Student: A tryptophan sits near the start of one of the target's strands, at the site this minibinder is modelled against. The target is a 4'-phosphopantetheinyl transferase family protein from an unclassified Arthrobacter, possibly just one domain of it.

Target sequence: MALSLSRAGGWTLLAAVVDAAPETRLGIDIEDPSRTGFDGFDALALAPAERLALRDLTADLLPAARARLWARKEAWLKMTGEGLRTAPSSVDVLECAGLRDLGPAETGLPAHLAAAVALSGPGQDAGSGGSGSS

Starting binder, 79 residues: RRRRRRRRRRRRRNGRIYVVFIAVKILDDGRAEIYVYVFRDDPNSRKARRLLRARAKVDGYAEVIVDVIRRVRERIRRD

Computed backbone of the complex, before any changes:
Amino acid sequence: MALSLSRAGGWTLLAAVVDAAPETRLGIDIEDPSRTGFDGFDALALAPAERLALRDLTADLLPAARARLWARKEAWLKMTGEGLRTAPSSVDVLECAGLRDLGPAETGLPAHLAAAVALSGPGQDAGSGGSGSS
Amino acid sequence: RRRRRRRRRRRRRNGRIYVVFIAVKILDDGRAEIYVYVFRDDPNSRKARRLLRARAKVDGYAEVIVDVIRRVRERIRRD
């Protein structure tokens, strides 16, 4: 069974794929914008293209934008299983297939929390060729 | 070949994937507020439906989660 769990802002989100194929991978993440934007975060956590995408935002929009990118990135890295082996700044999540933002309509979470899901299977993630070979 | 076996049950053959999202908030009175949504990961339909909103004792919500996943699996099997 593909499962993923994340906690932020006093909430816990759990996700499960129903009747998952053995090669199916799932990652979710939720993030509190007030806890994401410390000094040095962008260089540590974001890919160059992601940092460029933040350049034109006003300061009041940055915490939410950072949390959204971080939630996507964490969900993705959980899904691929790369976590500890991959620097977050080396992964660009602006255009990842199978990666989606989640909001209150999909989860019931409060709107200020950023949330994302990444989902992969044999035909959905060519980078995980090993997962499709079993 | 006859991989579908005539009466398709809308599982792997349609490429549809169902994800259950369970959101839990612990309230000040020690109860858990629980939201359960089923999301179909389909390019043509991005809707999630809320199956349940409930409050349960903190020590009991794990059983609620297990039961909900079981019920969702049963509904999808019948479809």

How do the two meet?

Tutor: The binder's first strand pairs with the target strand carrying that tryptophan, Trp11, while its second strand and second helix lie on either side. Every structure and binding effect here is a model's prediction, not an experimental finding. Each variant is compared with the baseline, the best design so far, and its edit is kept only if it improves on that.

Student: What happens with leucine in place of Val19, on the binder's first strand?

Tutor: It is a predicted gain, and becomes the baseline. Valine only grazes the target's Ala15, Ala16, Val17 and Leu119; leucine is similarly light against Ala16, Val17 and Leu26. Elsewhere, binder Phe39 picks up target Glu106, while some hydrophobic contacts disappear. The longer side chain may fill space better, though the contacts give no clear explanation.

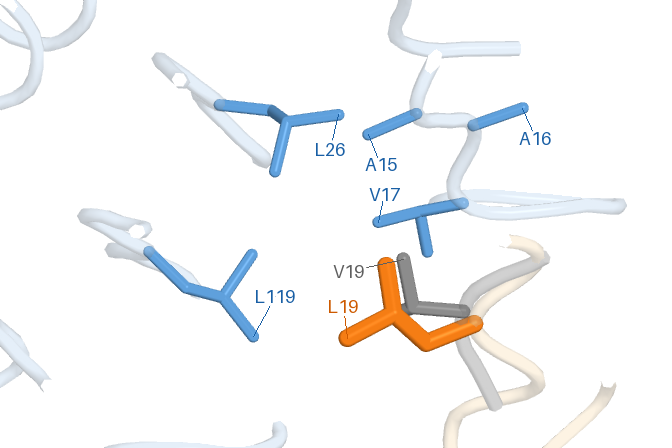
Leucine (orange) in place of Val19 (gray), with the target's Ala15, Ala16, Val17, Leu26 and Leu119 in blue. Only one of the repeated predictions is pictured each time, with dashes for its possible hydrogen bonds; the text follows the consensus of the predictions, so the two can differ.

Student: And alanine in place of Val72, in the binder's second helix?

Tutor: That variant is predicted to bind worse. Valine rests against the target's Val18, whereas alanine makes no consistent contact. Its methyl group is probably too short to cover that hydrophobic neighbor.

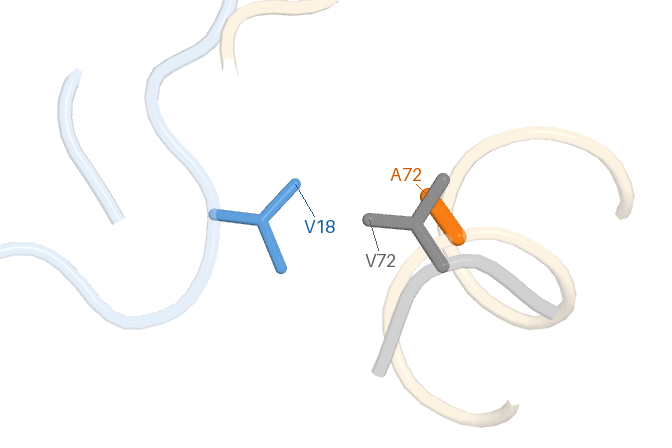
Alanine in place of Val72, with the target's Val18.

Student: What about glutamate in place of Ala23, on the first strand?

Tutor: The predicted loss is large. Alanine nestles against the target's Trp11 and Leu109, but with glutamate the binder cannot be placed reliably. A longer, charged side chain likely fits poorly in that close, hydrophobic space.

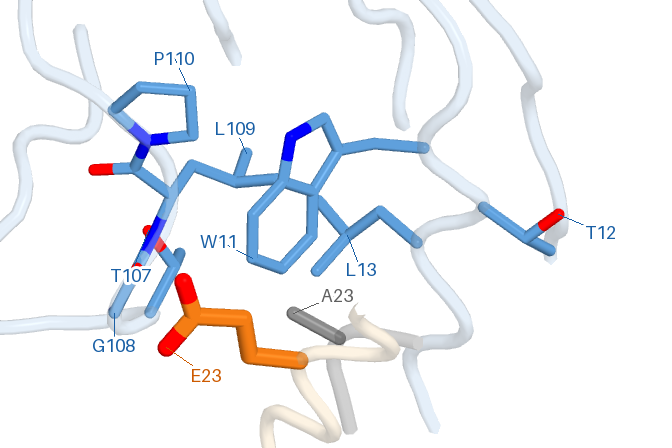
Glutamate in place of Ala23, laid onto the baseline pose, with target residues including Trp11, Leu13 and Leu109.

Student: How does arginine in place of Asp42, in a binder loop, fare?

Tutor: It is computed to be strongly unfavorable. Aspartate lies at the fringe of the target's Arg100, and the arginine variant has no dependable bound arrangement. Repulsion between positive charges is a plausible cause, though there are no trustworthy new contacts to check.

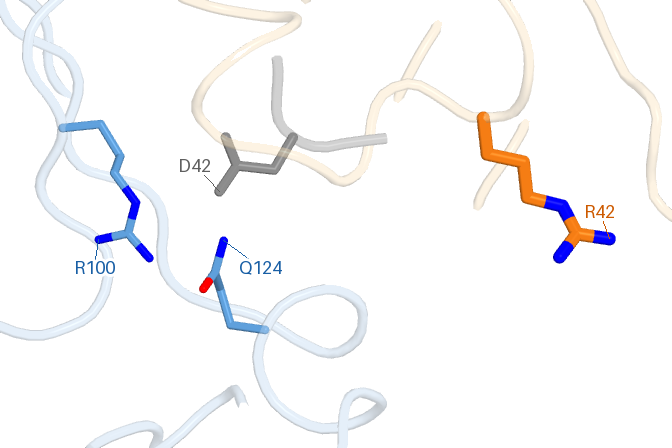
Arginine in place of Asp42, laid onto the baseline pose, with the target's Arg100 and Gln124.

Student: Suppose the binder has methionine in place of Ala23.

Tutor: It is predicted to bind far worse. Alanine's fit against the target's Trp11 and Leu109 again gives way to an uncertain placement. Methionine is hydrophobic and uncharged, so size looks like the problem it shares with glutamate.

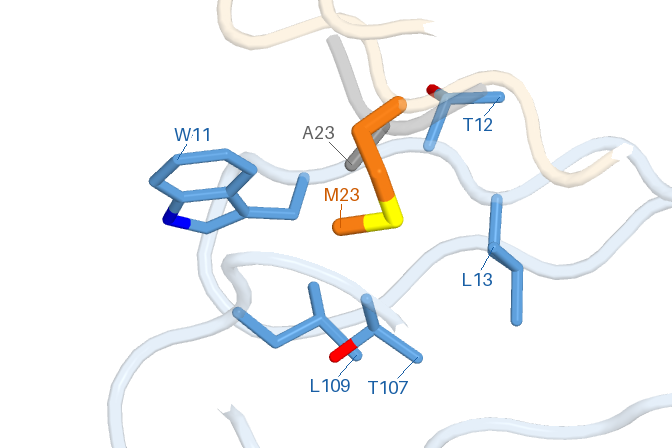
Methionine in place of Ala23, with target residues including Trp11, Leu13 and Leu109.

Student: What does glutamine in place of Phe21, on the same strand, do?

Tutor: It brings a large predicted loss. The phenyl ring sits among the target's Leu13, Ala15, Leu102 and Thr107. Glutamine trades all that for a hydrogen bond to the backbone of target Glu106, and binder Ile22 also loses its contact with target Leu14. A polar bond seems a poor substitute for filling this largely hydrophobic pocket.

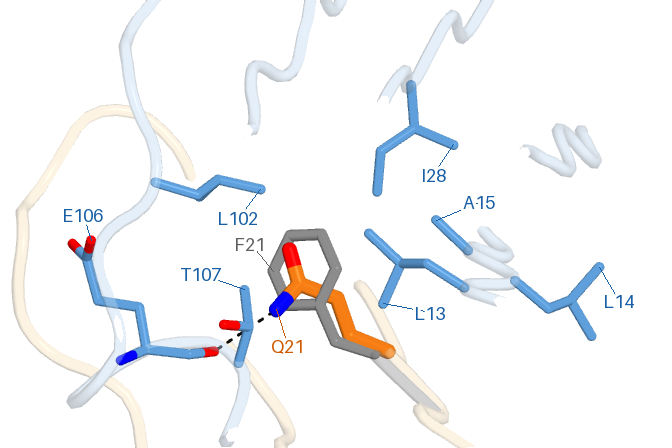
Glutamine in place of Phe21, with target residues including Leu13, Ala15, Leu102, Glu106 and Thr107.

Student: And phenylalanine in place of the binder's Leu19?

Tutor: Predicted binding is about the same. The ring presses on the target's Val17 and Leu119, where leucine made only glancing contacts. However, binder Phe21 loses target Leu13, and binder Arg73 loses its salt bridge to target Asp19. These changes may cancel out, and leucine stays.

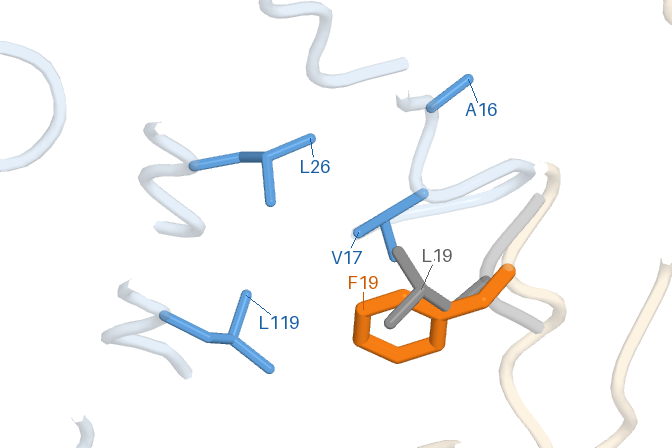
Phenylalanine in place of Leu19, with the target's Ala16, Val17, Leu26 and Leu119.

Student: What about tyrosine in place of Arg73, in the second helix?

Tutor: The edit is computed to be neutral. Arginine lies against the target's Val18 and forms a salt bridge with its Asp19; tyrosine keeps only the Val18 contact. That suggests the charge pair is dispensable, perhaps because water competes well for charges at a surface.

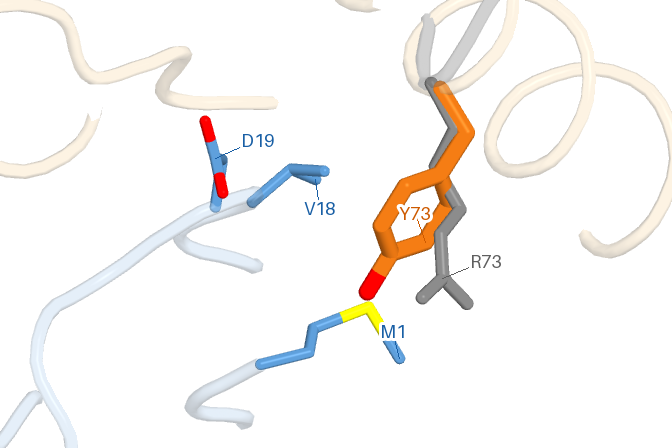
Tyrosine in place of Arg73, with the target's Met1, Val18 and Asp19.

Student: On the binder's second strand, how is threonine in place of Tyr37?

Tutor: There is no clear predicted change. Tyrosine spreads across the target from Ala105 to Gly108. Threonine reaches only Glu106, touching it and hydrogen-bonding to its backbone, while binder Arg53 gains hydrogen bonds to the backbone of target Pro104 and Ala105. Those polar links may make up for the lost ring.

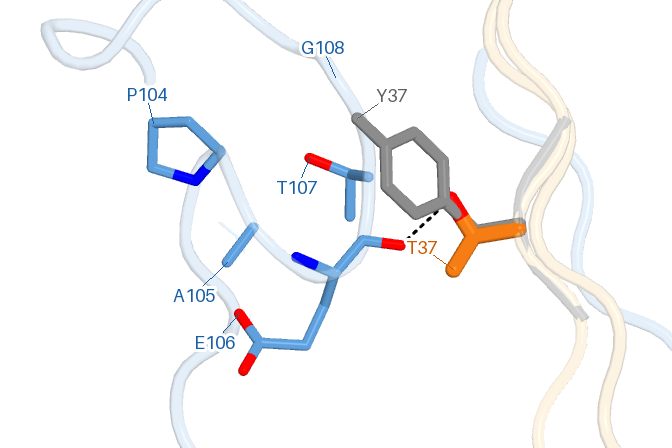
Threonine in place of Tyr37, with the target's Pro104 through Gly108.

Student: What comes of alanine in place of the binder's Leu19?

Tutor: A large predicted loss. Alanine still brushes the target's Ala16 and Val17, dropping only a faint contact with its Leu26, which hardly explains so much. With leucine and phenylalanine level, valine behind and alanine far behind, I infer that the position needs hydrophobic bulk, perhaps partly to support the binder's own fold.

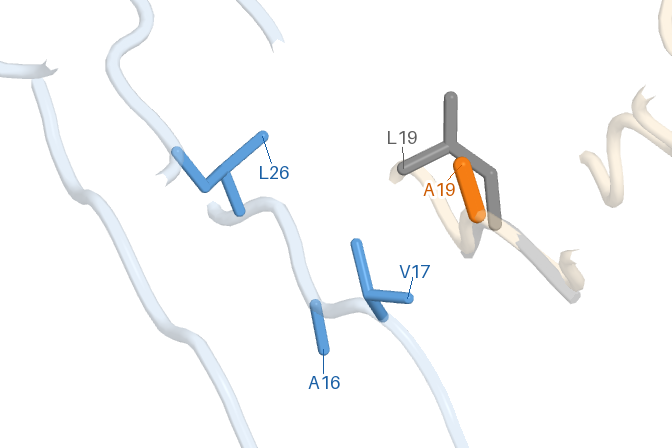
Alanine in place of Leu19, with the target's Ala16, Val17 and Leu26.

Student: And glutamate in place of Val20, next along the strand?

Tutor: The computed effect is strongly unfavorable. Valine's backbone hydrogen-bonds to that of target Ala16, while the glutamate variant yields no credible docking. Glutamate has the same backbone groups, but it favors strands less than valine does, and its charge may be hard to accommodate here.

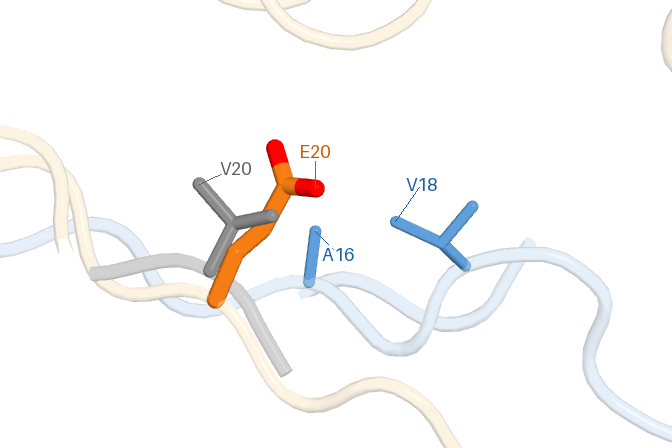
Glutamate in place of Val20, with the target's Ala16 and Val18.

Student: Further along, what about serine in place of Ile26?

Tutor: That variant is predicted to bind about as well as the baseline. Isoleucine just skims the target's Gly10, and serine forms a backbone-to-backbone hydrogen bond with it. Lengthening the strand pairing at this end seems to bring no net benefit.

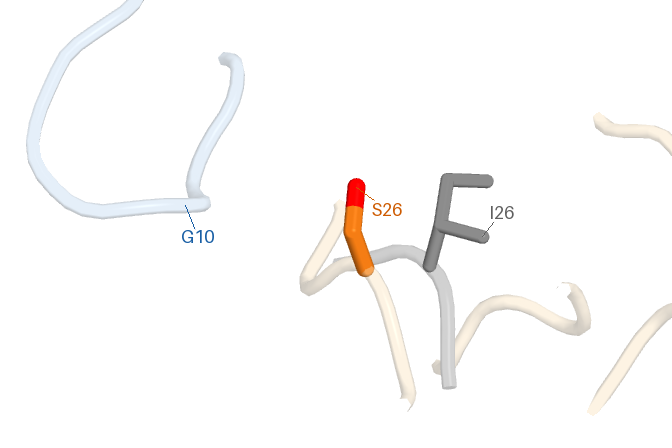
Serine in place of Ile26, with the target's Gly10.

Student: How about arginine in place of Tyr35, on the second strand?

Tutor: Neither a gain nor a loss is predicted. Both side chains lie against the target's Trp11 and Gly108, and arginine adds a hydrogen bond to the Gly108 backbone. Its long chain and flat tip can probably cover the tryptophan much as a ring does.

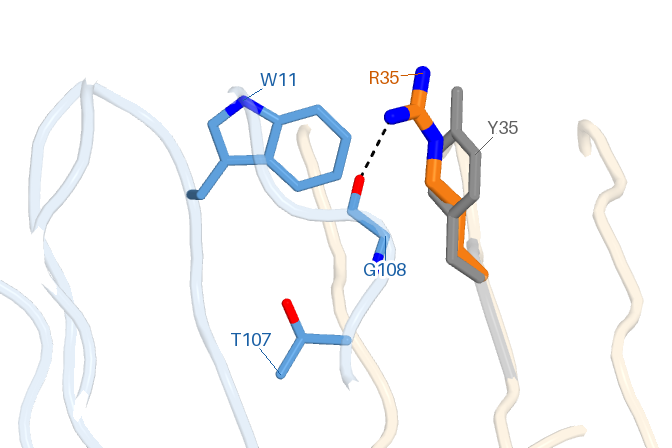
Arginine in place of Tyr35, with the target's Trp11, Thr107 and Gly108.

Student: What happens with asparagine in place of Val24, on the first strand?

Tutor: It is computed to make little difference. The backbone hydrogen bond to target Thr12 persists, although binder Arg73 loses its contacts with target Val18 and Asp19. This position appears to contribute mainly through its backbone.

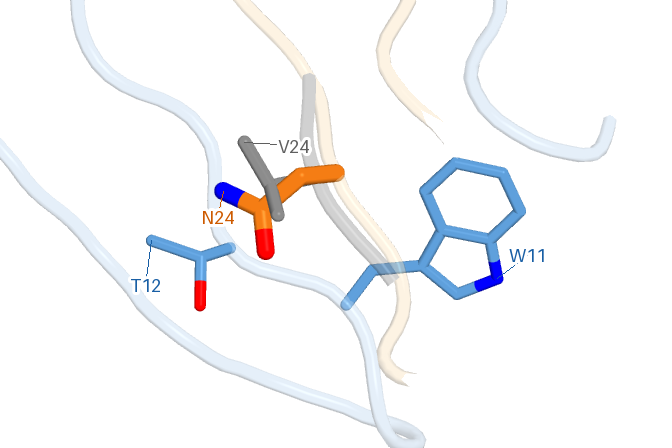
Asparagine in place of Val24, with the target's Trp11 and Thr12.

Student: And alanine in place of Gly15, in the loop before that strand?

Tutor: This is a predicted loss. Neither residue keeps in touch with the target, and the contacts gained elsewhere, such as binder Phe21 with target Val117, don't account for it. Glycine may allow a turn shape that alanine resists.

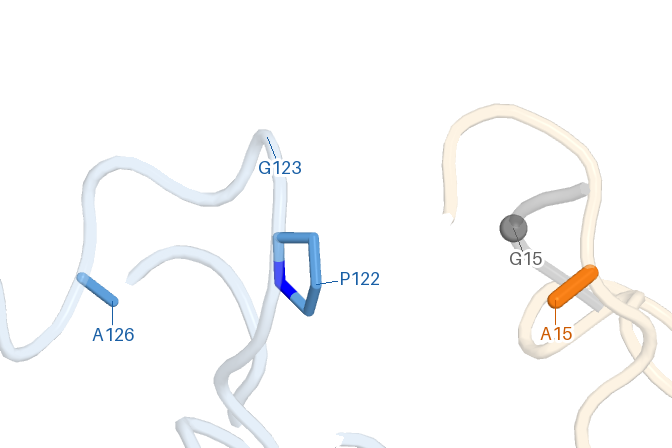
Alanine in place of Gly15, with the target's Pro122, Gly123 and Ala126.

Student: In the second helix, what does phenylalanine in place of Ile65 do?

Tutor: The variant is predicted to bind worse. Both residues contact the target's Leu14. New contacts appear, including binder Tyr61 with target Thr12, but binder Val72 comes away from target Val18. The larger ring may nudge the helix out of position.

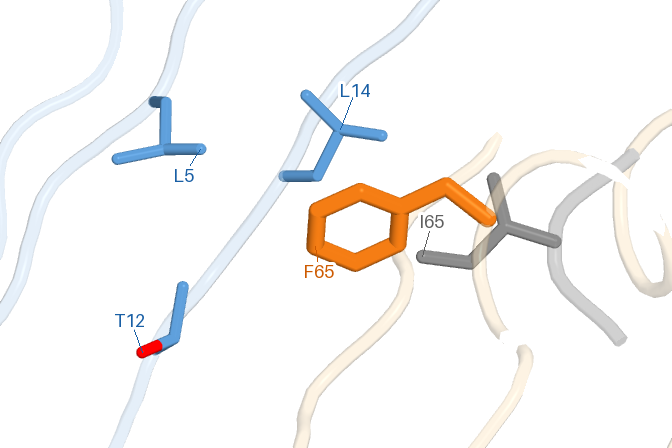
Phenylalanine in place of Ile65, with the target's Leu5, Thr12 and Leu14.

Student: What about glutamine in place of the binder's Arg73?

Tutor: It is computed to be favorable, and joins Leu19 in the baseline. Glutamine keeps the contact with the target's Val18 and gives up the salt bridge to its Asp19. Tyrosine does the same without a gain, so removing the charge is not the whole explanation. A slimmer neutral residue that suits helices may fit better, but the contacts don't settle it.

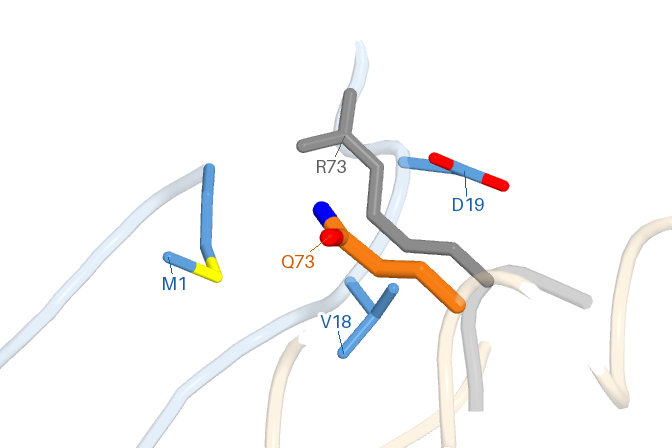
Glutamine in place of Arg73, with the target's Met1, Val18 and Asp19.

Student: And alanine in place of the binder's Ile65?

Tutor: Predicted binding is essentially unchanged. In this baseline isoleucine only grazes the target's Leu14, as does alanine. Binder Ile17 and Leu19 gain contact with target Val17, with no overall benefit. Taken with phenylalanine, this suggests that position 65 tolerates shrinking more readily than growing.

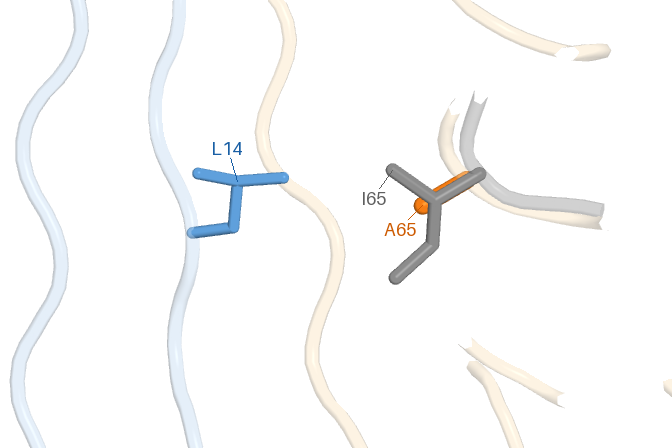
Alanine in place of Ile65, with the target's Leu14.

Student: How does glutamate in place of the binder's Ile26 fare?

Tutor: It too is computed to be neutral. A faint contact with the target's Gly10 gives way to a salt bridge with its Arg7. As with serine, a new polar link here brings no clear benefit, possibly because this end of the strand is exposed to water.

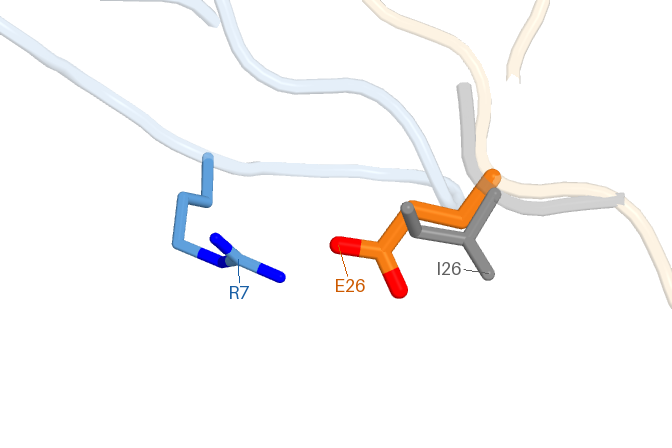
Glutamate in place of Ile26, with the target's Arg7.

Student: Which design comes out best overall?

Tutor: The one with leucine in place of Val19 and glutamine in place of Arg73. It is predicted to bind far better than the starting design, and its interface is modelled with confidence.

Final binder: RRRRRRRRRRRRRNGRIYLVFIAVKILDDGRAEIYVYVFRDDPNSRKARRLLRARAKVDGYAEVIVDVIRRVQERIRRD

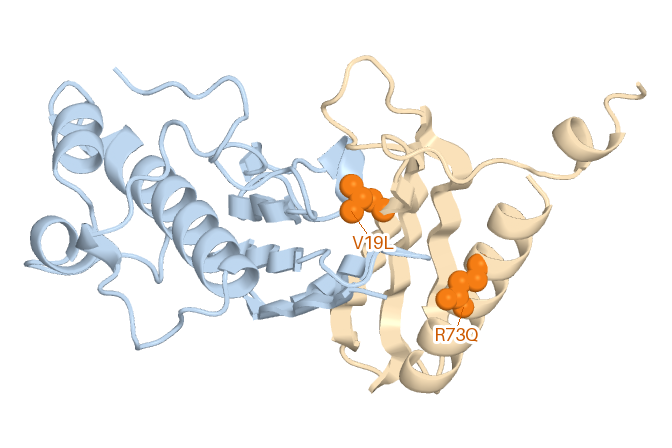
The whole final complex, with the target pale blue, the binder pale orange and the changed side chains, Leu19 and Gln73, as orange spheres.

Student: So what does this target want from a binder?

Tutor: The predictions favor a paired strand, with the backbones of binder Tyr18, Val20, Ile22 and Val24 bonded to target Val18, Ala16, Leu14 and Thr12. Along it, they favor a sizeable hydrophobic residue at 19, valine over glutamate at 20, phenylalanine at 21 in the pocket by target Leu13 and Leu102, and a small alanine at 23 against target Trp11 and Leu109.

In the binder's helix, they favor Val72 and Gln73 against target Val18. Binder positions 24, 26, 35 and 37 accept the polar replacements tried, though the added hydrogen bonds and salt bridge bring no predicted gain.

On the binder, the predictions argue against long side chains at 23, a polar replacement at 21, trimming 19 or 72 to alanine, a bulky ring at 65, swapping Gly15 for alanine, and a positive charge at 42, where aspartate pairs with the target's Arg100 in the final model.